Engineer: The surface our nanobody covers is mostly helical, with a hydrophobic patch flanked by acidic side chains and a short loop. It belongs to RelE, the mRNA-degrading toxin of a Streptosporangiaceae RelBE system.

The target is: MSEYERAPFELVVGAAARRAISDKLPADIAVGAVEFITSALLENPYRVGKELHEPLTGVHSARLMRDWRILYEIHDEQEPREVHILDIRHRADAYQRR

The starting binder is: QVQLQESGGGLVQAGGSLRLSCAASGNTSGIVVMGWYRQAPGKEREFVAGIKGSRTDYADSVKGRFTISRDNAKNTVYLQMNSLKPEDTAVYYCAAVLFEELTVYWGQGTQVTVSS

Predicted complex (target, then binder):
Amino acid sequence: MSEYERAPFELVVGAAARRAISDKLPADIAVGAVEFITSALLENPYRVGKELHEPLTGVHSARLMRDWRILYEIHDEQEPREVHILDIRHRADAYQRR
Amino acid sequence: QVQLQESGGGLVQAGGSLRLSCAASGNTSGIVVMGWYRQAPGKEREFVAGIKGSRTDYADSVKGRFTISRDNAKNTVYLQMNSLKPEDTAVYYCAAVLFEELTVYWGQGTQVTVSS
């Protein structure tokens, strides 16, 4: 890795996101989620979503397939850098803390 | 790793039926979702049908005409396509999600052509 380009983010998938993919999500959304979080989201987590306001400061939200949201955190001040996928929710429920 | 092998595509007249198969081989115990997608020339790939546990999901355009099913003993999913329309013409791809790998595996595709 040259000094002009940092190592790629590593992916950490939290328990709620794991349950969503393996259990709760419709099949097409689960496939789309895996493709998105391992590609575009991981490649540039700042570009694909937006940081939320209080009380969810630090949490980012990205759109998935129109009606769904991926909630994640970016841990950019460490090595390896990490993106933590917190949950995948329908937009109607996306910003509730549990 | 997982390999997916589609079969059953071909040419059929409108109103006819076809049955597609997708056999999964390799380390298949971690598959959480299997499904069918299709892509017509000049169009984006679109979801057709998926099976996850006991639930099945269908695109609105095929609901009532297509049925996905699974044979767990053979690690094979099927897509029964009835009342076919020219608009169903596409290359059909099988997909499988392995959760431990966070990976979607794709087959090479099988052509379905529905003539009017």

Analyst: All structures and binding effects here are computed, with nothing measured. Numbering is sequential along each chain, without an antibody scheme.

Engineer: Binder Val33, in CDR1, rests against target Ala27. Is Val33→Trp worth making?

Analyst: Probably not; predicted binding falls sharply. Tryptophan also reaches target Val31, but binder Lys52 and Asp57 lose contacts with the target loop. Its bulk may displace CDR2.

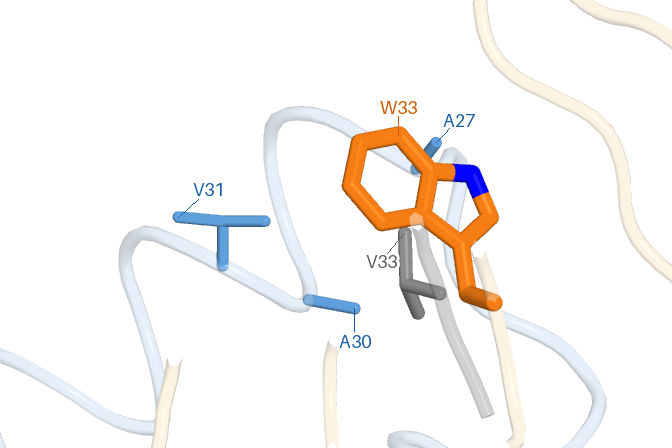
Val33→Trp is shown with the old side chain gray, the new one orange, and target Ala27, Ala30 and Val31 blue. Here and below, any dashes link polar atoms that lie close in one sampled model; only those that persist from model to model count as bonds in the text.

Engineer: Binder Asp57, in CDR2, touches target Pro26 and hydrogen-bonds to the Ala27 backbone. What does Asp57→Lys do to affinity?

Analyst: It leaves predicted affinity about the same, so Asp57 stays. Lysine trades the backbone bond for a salt bridge to target Asp28, apparently an even exchange.

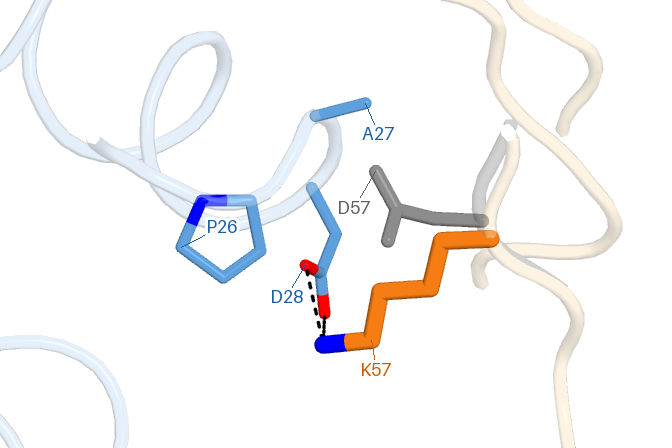
Asp57→Lys appears beside target Pro26, Ala27 and Asp28.

Engineer: Binder Arg55, also in CDR2, lies against target Pro26. Is Arg55→Phe enhancing, neutral or detrimental?

Analyst: Neutral in the prediction, and not kept. The ring finds no stable partner, suggesting this position contributes little.

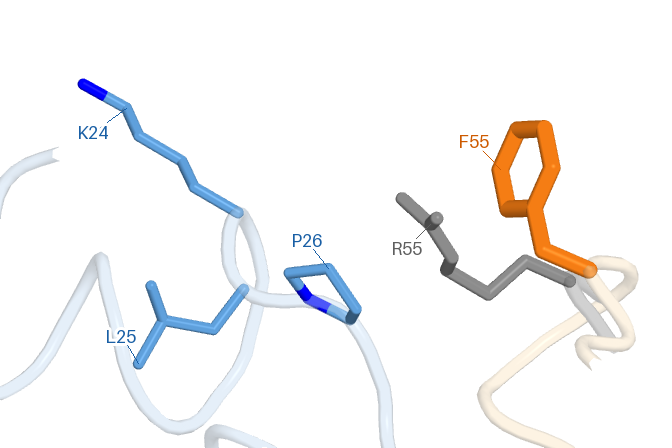
Arg55→Phe appears with target Lys24, Leu25 and Pro26.

Engineer: Binder Val97, in CDR3, touches target Val31. Does Val97→Leu improve on the current lead?

Analyst: Yes, predicted binding improves, and this becomes the current lead. Leucine spans target Ala30, Val31 and Val34, its extra carbon probably filling space over the hydrophobic helix face.

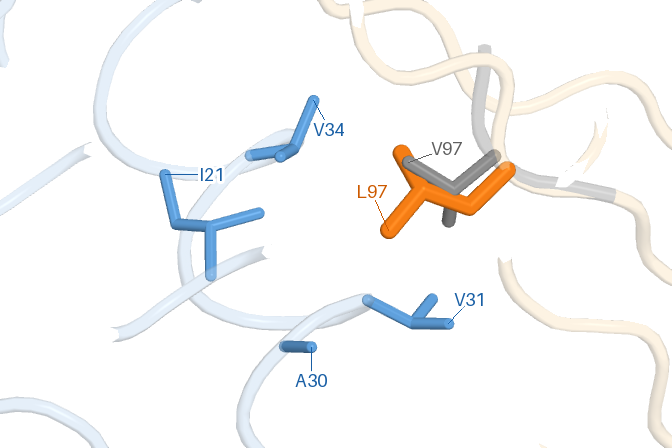
Val97→Leu faces target Ala30, Val31 and Val34.

Engineer: Binder Val33 now touches target Ala27 and Val31, while CDR3's Leu102 touches target Val34. Are Val33→Ile and Leu102→Ile worthwhile together?

Analyst: Probably not; binding is predicted to fall. Ile102 adds target Val13 and Arg18, but Ile33 loses target Val31, and binder Asp57 loses its backbone bond. Neither substitution can be blamed alone.

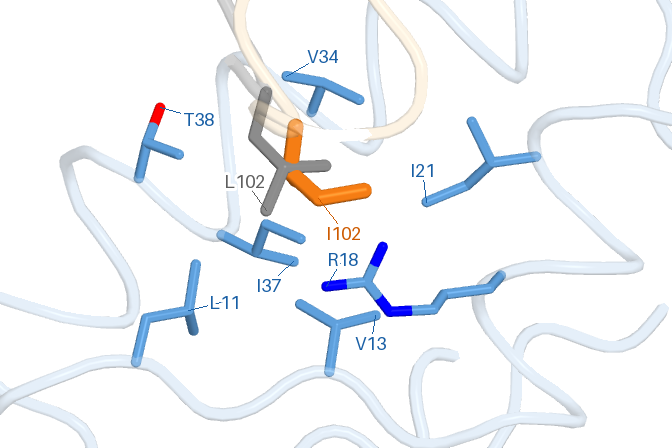
Leu102→Ile appears among target Val13, Arg18 and Val34.

Engineer: Binder Leu97 covers target Ala30, Val31 and Val34. Tell me what Leu97→Arg does.

Analyst: It greatly lowers predicted affinity, and no reliable bound arrangement emerges. Burying a charge against nonpolar side chains is the likely cost.

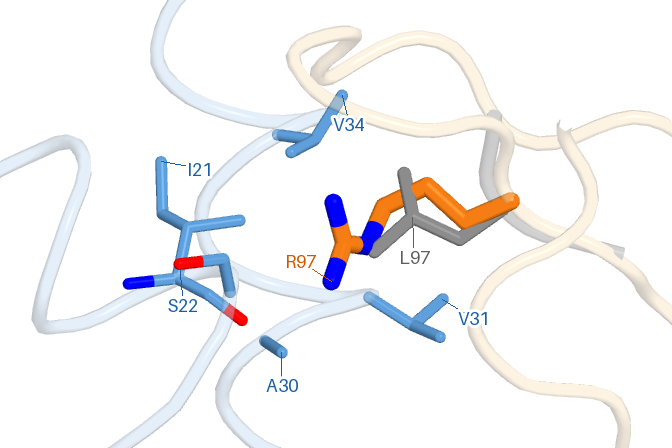
Leu97→Arg is laid onto the earlier design's pose, near target Ala30, Val31 and Val34.

Engineer: Binder Lys52, in CDR2, hydrogen-bonds to the target backbone at Ile21, Asp23 and Leu25. Binder Val33 still touches target Ala27 and Val31. How would you classify Lys52→Arg with Val33→Ile?

Analyst: Enhancing, by prediction, and both enter the current lead. Ile33 touches only target Ala27, while Arg52 adds a bond to the target's Ser22 backbone. Arginine's several hydrogen-bond donors plausibly suit the carbonyls at this helix end, though this step cannot separate the substitutions.

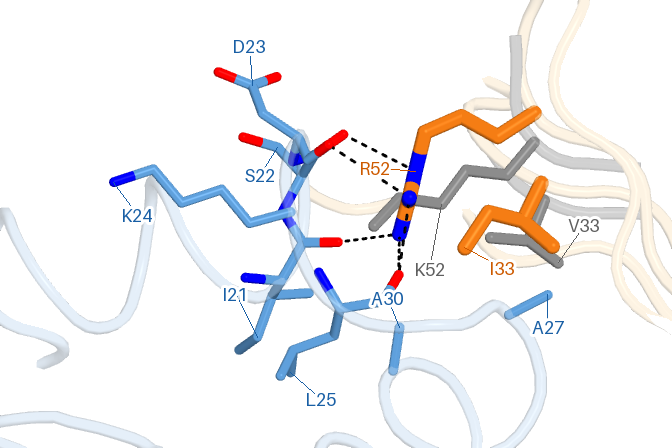
Lys52→Arg and Val33→Ile appear with target Ile21, Ser22, Asp23, Leu25 and Ala27.

Engineer: With binder Ile33 against target Ala27, does Ile33→Thr beat the current lead?

Analyst: No, modelled binding declines. Threonine keeps that contact, but binder Arg52 loses its bond to target Ile21. A smaller, more polar side chain may seat the binder less well.

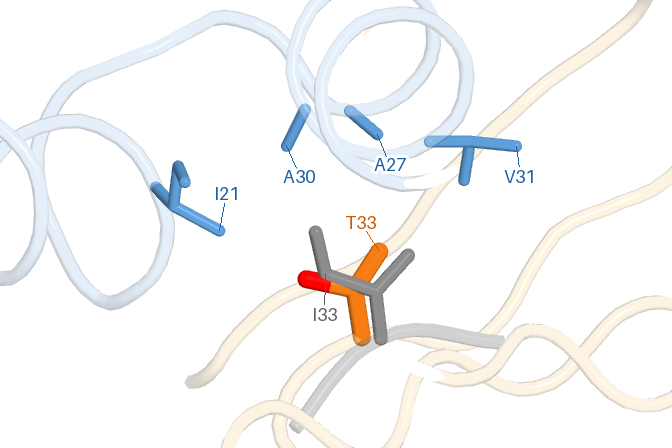
Ile33→Thr sits near target Ile21, Ala27 and Val31.

Engineer: Binder Arg52 bonds to the target backbone at Ile21, Ser22, Asp23 and Leu25. Is reverting it, Arg52→Lys, worth it?

Analyst: Probably not; weaker binding is expected. Lysine keeps only the bonds to target Asp23 and Leu25. This isolates arginine's advantage when the binder carries Ile33.

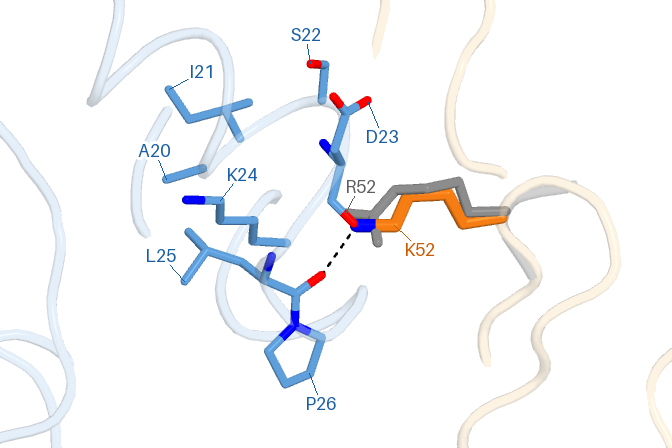
Arg52→Lys faces target Ile21, Ser22, Asp23 and Leu25.

Engineer: Binder Asp57 touches target Pro26 and Ala27, bonding to the latter's backbone. What does Asp57→Asn do?

Analyst: Computed affinity hardly moves, so Asp57 remains. Asparagine keeps the backbone bond and adds a hydrogen bond to target Asp28, perhaps worth little in competition with water.

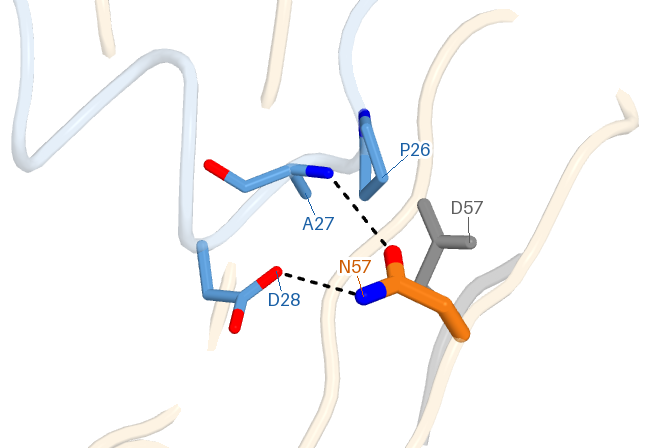
Asp57→Asn appears beside target Pro26, Ala27 and Asp28.

Engineer: Binder Arg52 holds the helix end, and CDR3's Phe99 touches target Arg18, Ile21 and Ser22. How do you classify Arg52→Trp plus Phe99→Tyr?

Analyst: Detrimental, as modelled. Tyrosine keeps the same partners, while tryptophan shifts onto target Pro26 and Ala27 and loses the bonds to Ile21 and Ser22. That loss may be responsible, but the pairing leaves it uncertain.

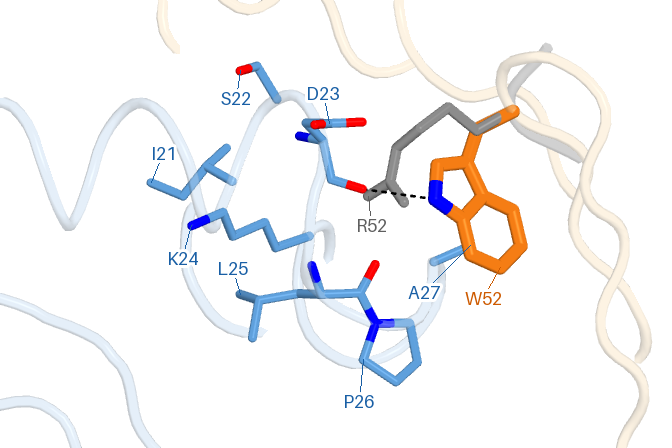
Arg52→Trp appears along target Ile21 through Ala27.

Engineer: Binder Gly50, in CDR2, only grazes target Ala27, and binder Arg52 has its backbone bonds. Does Gly50→Phe with Arg52→Ile improve on the current lead?

Analyst: No, predicted binding declines steeply, with no dependable placement of the binder. Isoleucine's side chain cannot hydrogen-bond, and phenylalanine may not fit; either could matter.

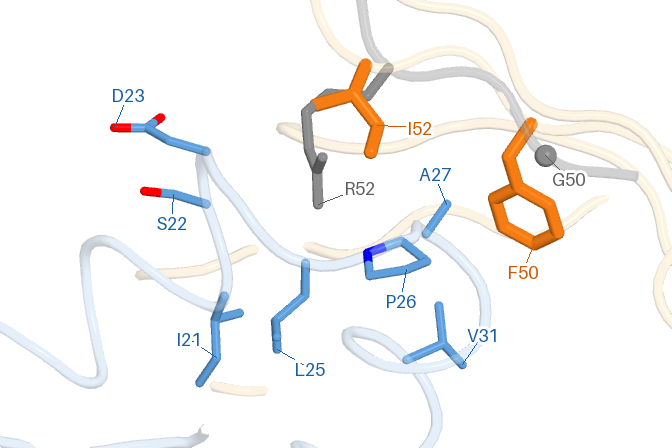
Gly50→Phe and Arg52→Ile appear with target Ser22, Asp23, Leu25 and Ala27.

Engineer: Binder Val104, in CDR3, nestles against target Val31, Val34 and Glu35. Is Val104→His worthwhile?

Analyst: Probably not; a large loss is predicted. Histidine hydrogen-bonds to target Glu35 but leaves both valines, and binder Trp106 loses its own bond to that glutamate. The polar contact apparently cannot replace hydrophobic packing.

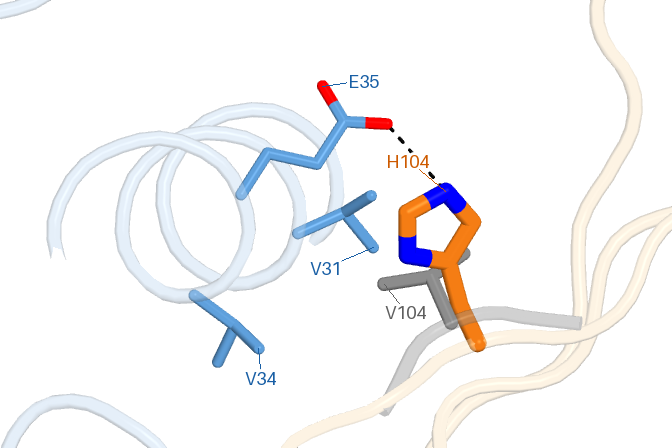
Val104→His faces target Val31, Val34 and Glu35.

Engineer: Binder Leu102 touches target Val13 and Val34, with binder Arg52 still at the helix end. What do Arg52→Lys and Leu102→Phe do together?

Analyst: They lower predicted affinity. Phenylalanine adds target Ile21 and Thr38, but lysine again loses backbone bonds. Lysine alone already scores as a loss, so phenylalanine's own effect is unclear.

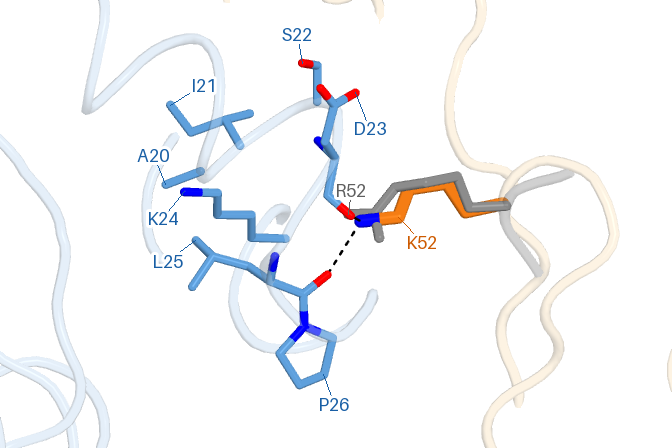
Arg52→Lys appears with target Ile21, Ser22, Asp23 and Leu25.

Engineer: Binder Phe99 lies against target Arg18, Ile21 and Ser22. Is Phe99→Gly enhancing, neutral or detrimental?

Analyst: Enhancing in the prediction, and it joins the current lead. Glycine merely brushes target Arg18 and Ser22, while binder Leu102 gains contact with that arginine. The contacts hardly explain the gain; perhaps CDR3 settles more easily without the ring.

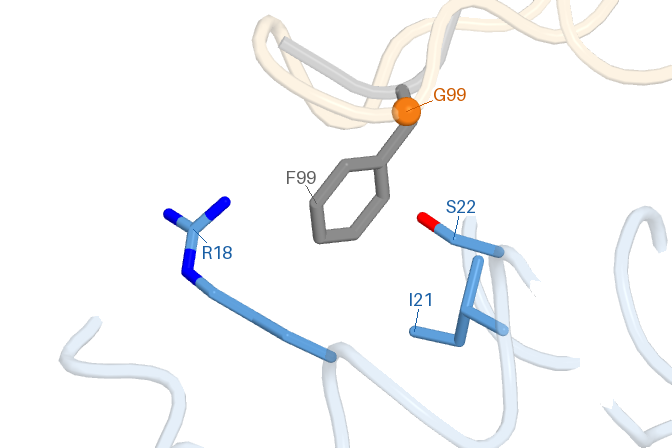
Phe99→Gly sits beside target Arg18, Ile21 and Ser22.

Engineer: Binder Glu101, in CDR3, has no lasting target contact. Does Glu101→Arg improve on the current lead?

Analyst: No, predicted binding is on a par, and Glu101 stays. Arginine finds no partner either, which probably explains why reversing the charge matters little.

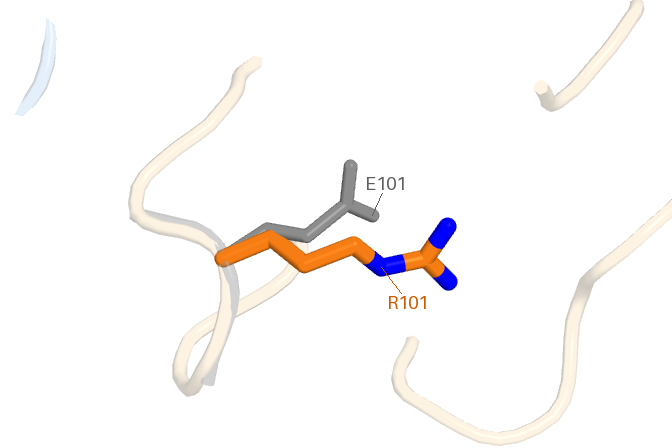
Glu101→Arg appears with no target residue close enough to draw.

Engineer: In CDR3, Glu100 skims target Arg18, and binder Leu102 touches target Val13, Arg18 and Val34. Is Glu100→Asp with Leu102→Ile worth it?

Analyst: Not for binding; no real change is expected, and neither is kept. Binder Asp100's backbone bonds to target Arg18, and isoleucine keeps leucine's partners. These conservative substitutions seem to offer an equivalent fit.

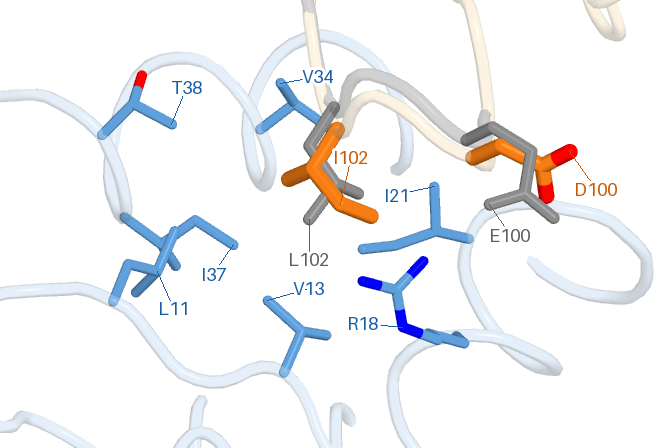
Glu100→Asp and Leu102→Ile appear with target Val13, Arg18 and Val34.

Engineer: Which design is best overall?

Analyst: The one carrying Val33→Ile, Lys52→Arg, Val97→Leu and Phe99→Gly. It is predicted to bind far better than the start, with a confidently modelled interface.

Its sequence is: QVQLQESGGGLVQAGGSLRLSCAASGNTSGIVIMGWYRQAPGKEREFVAGIRGSRTDYADSVKGRFTISRDNAKNTVYLQMNSLKPEDTAVYYCAALLGEELTVYWGQGTQVTVSS

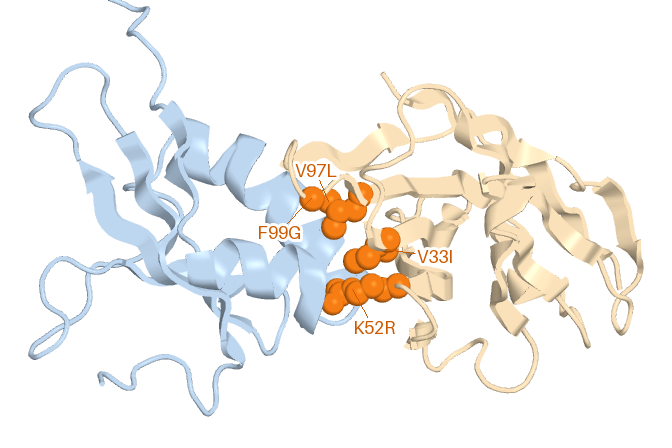
The final complex shows the target pale blue, the binder pale orange, and side chains changed from the start as orange spheres.

Engineer: What does this target want from a binder?

Analyst: The predictions favor moderate aliphatic side chains over the target helix from Ala27 to Val34, supplied by binder Ile33, Leu97, Leu102 and Val104. They favor arginine at binder position 52, against the neighboring helix end, although only its backbone bond to target Leu25 persists in the final model. At binder position 99, they prefer glycine to phenylalanine.

The framework completes the site, with binder Tyr37 on target Val31, binder Phe47 on target Ala27 and Asp28, and binder Arg45 and Trp106 bonding to target Glu35. These positions go unvaried, so their importance is inferred from contacts.

On the binder, the predictions discourage tryptophan or threonine at 33, charge at 97, histidine at 104, and replacing Arg52. New polar contacts at 57 and a charge reversal at 101 bring no expected gain.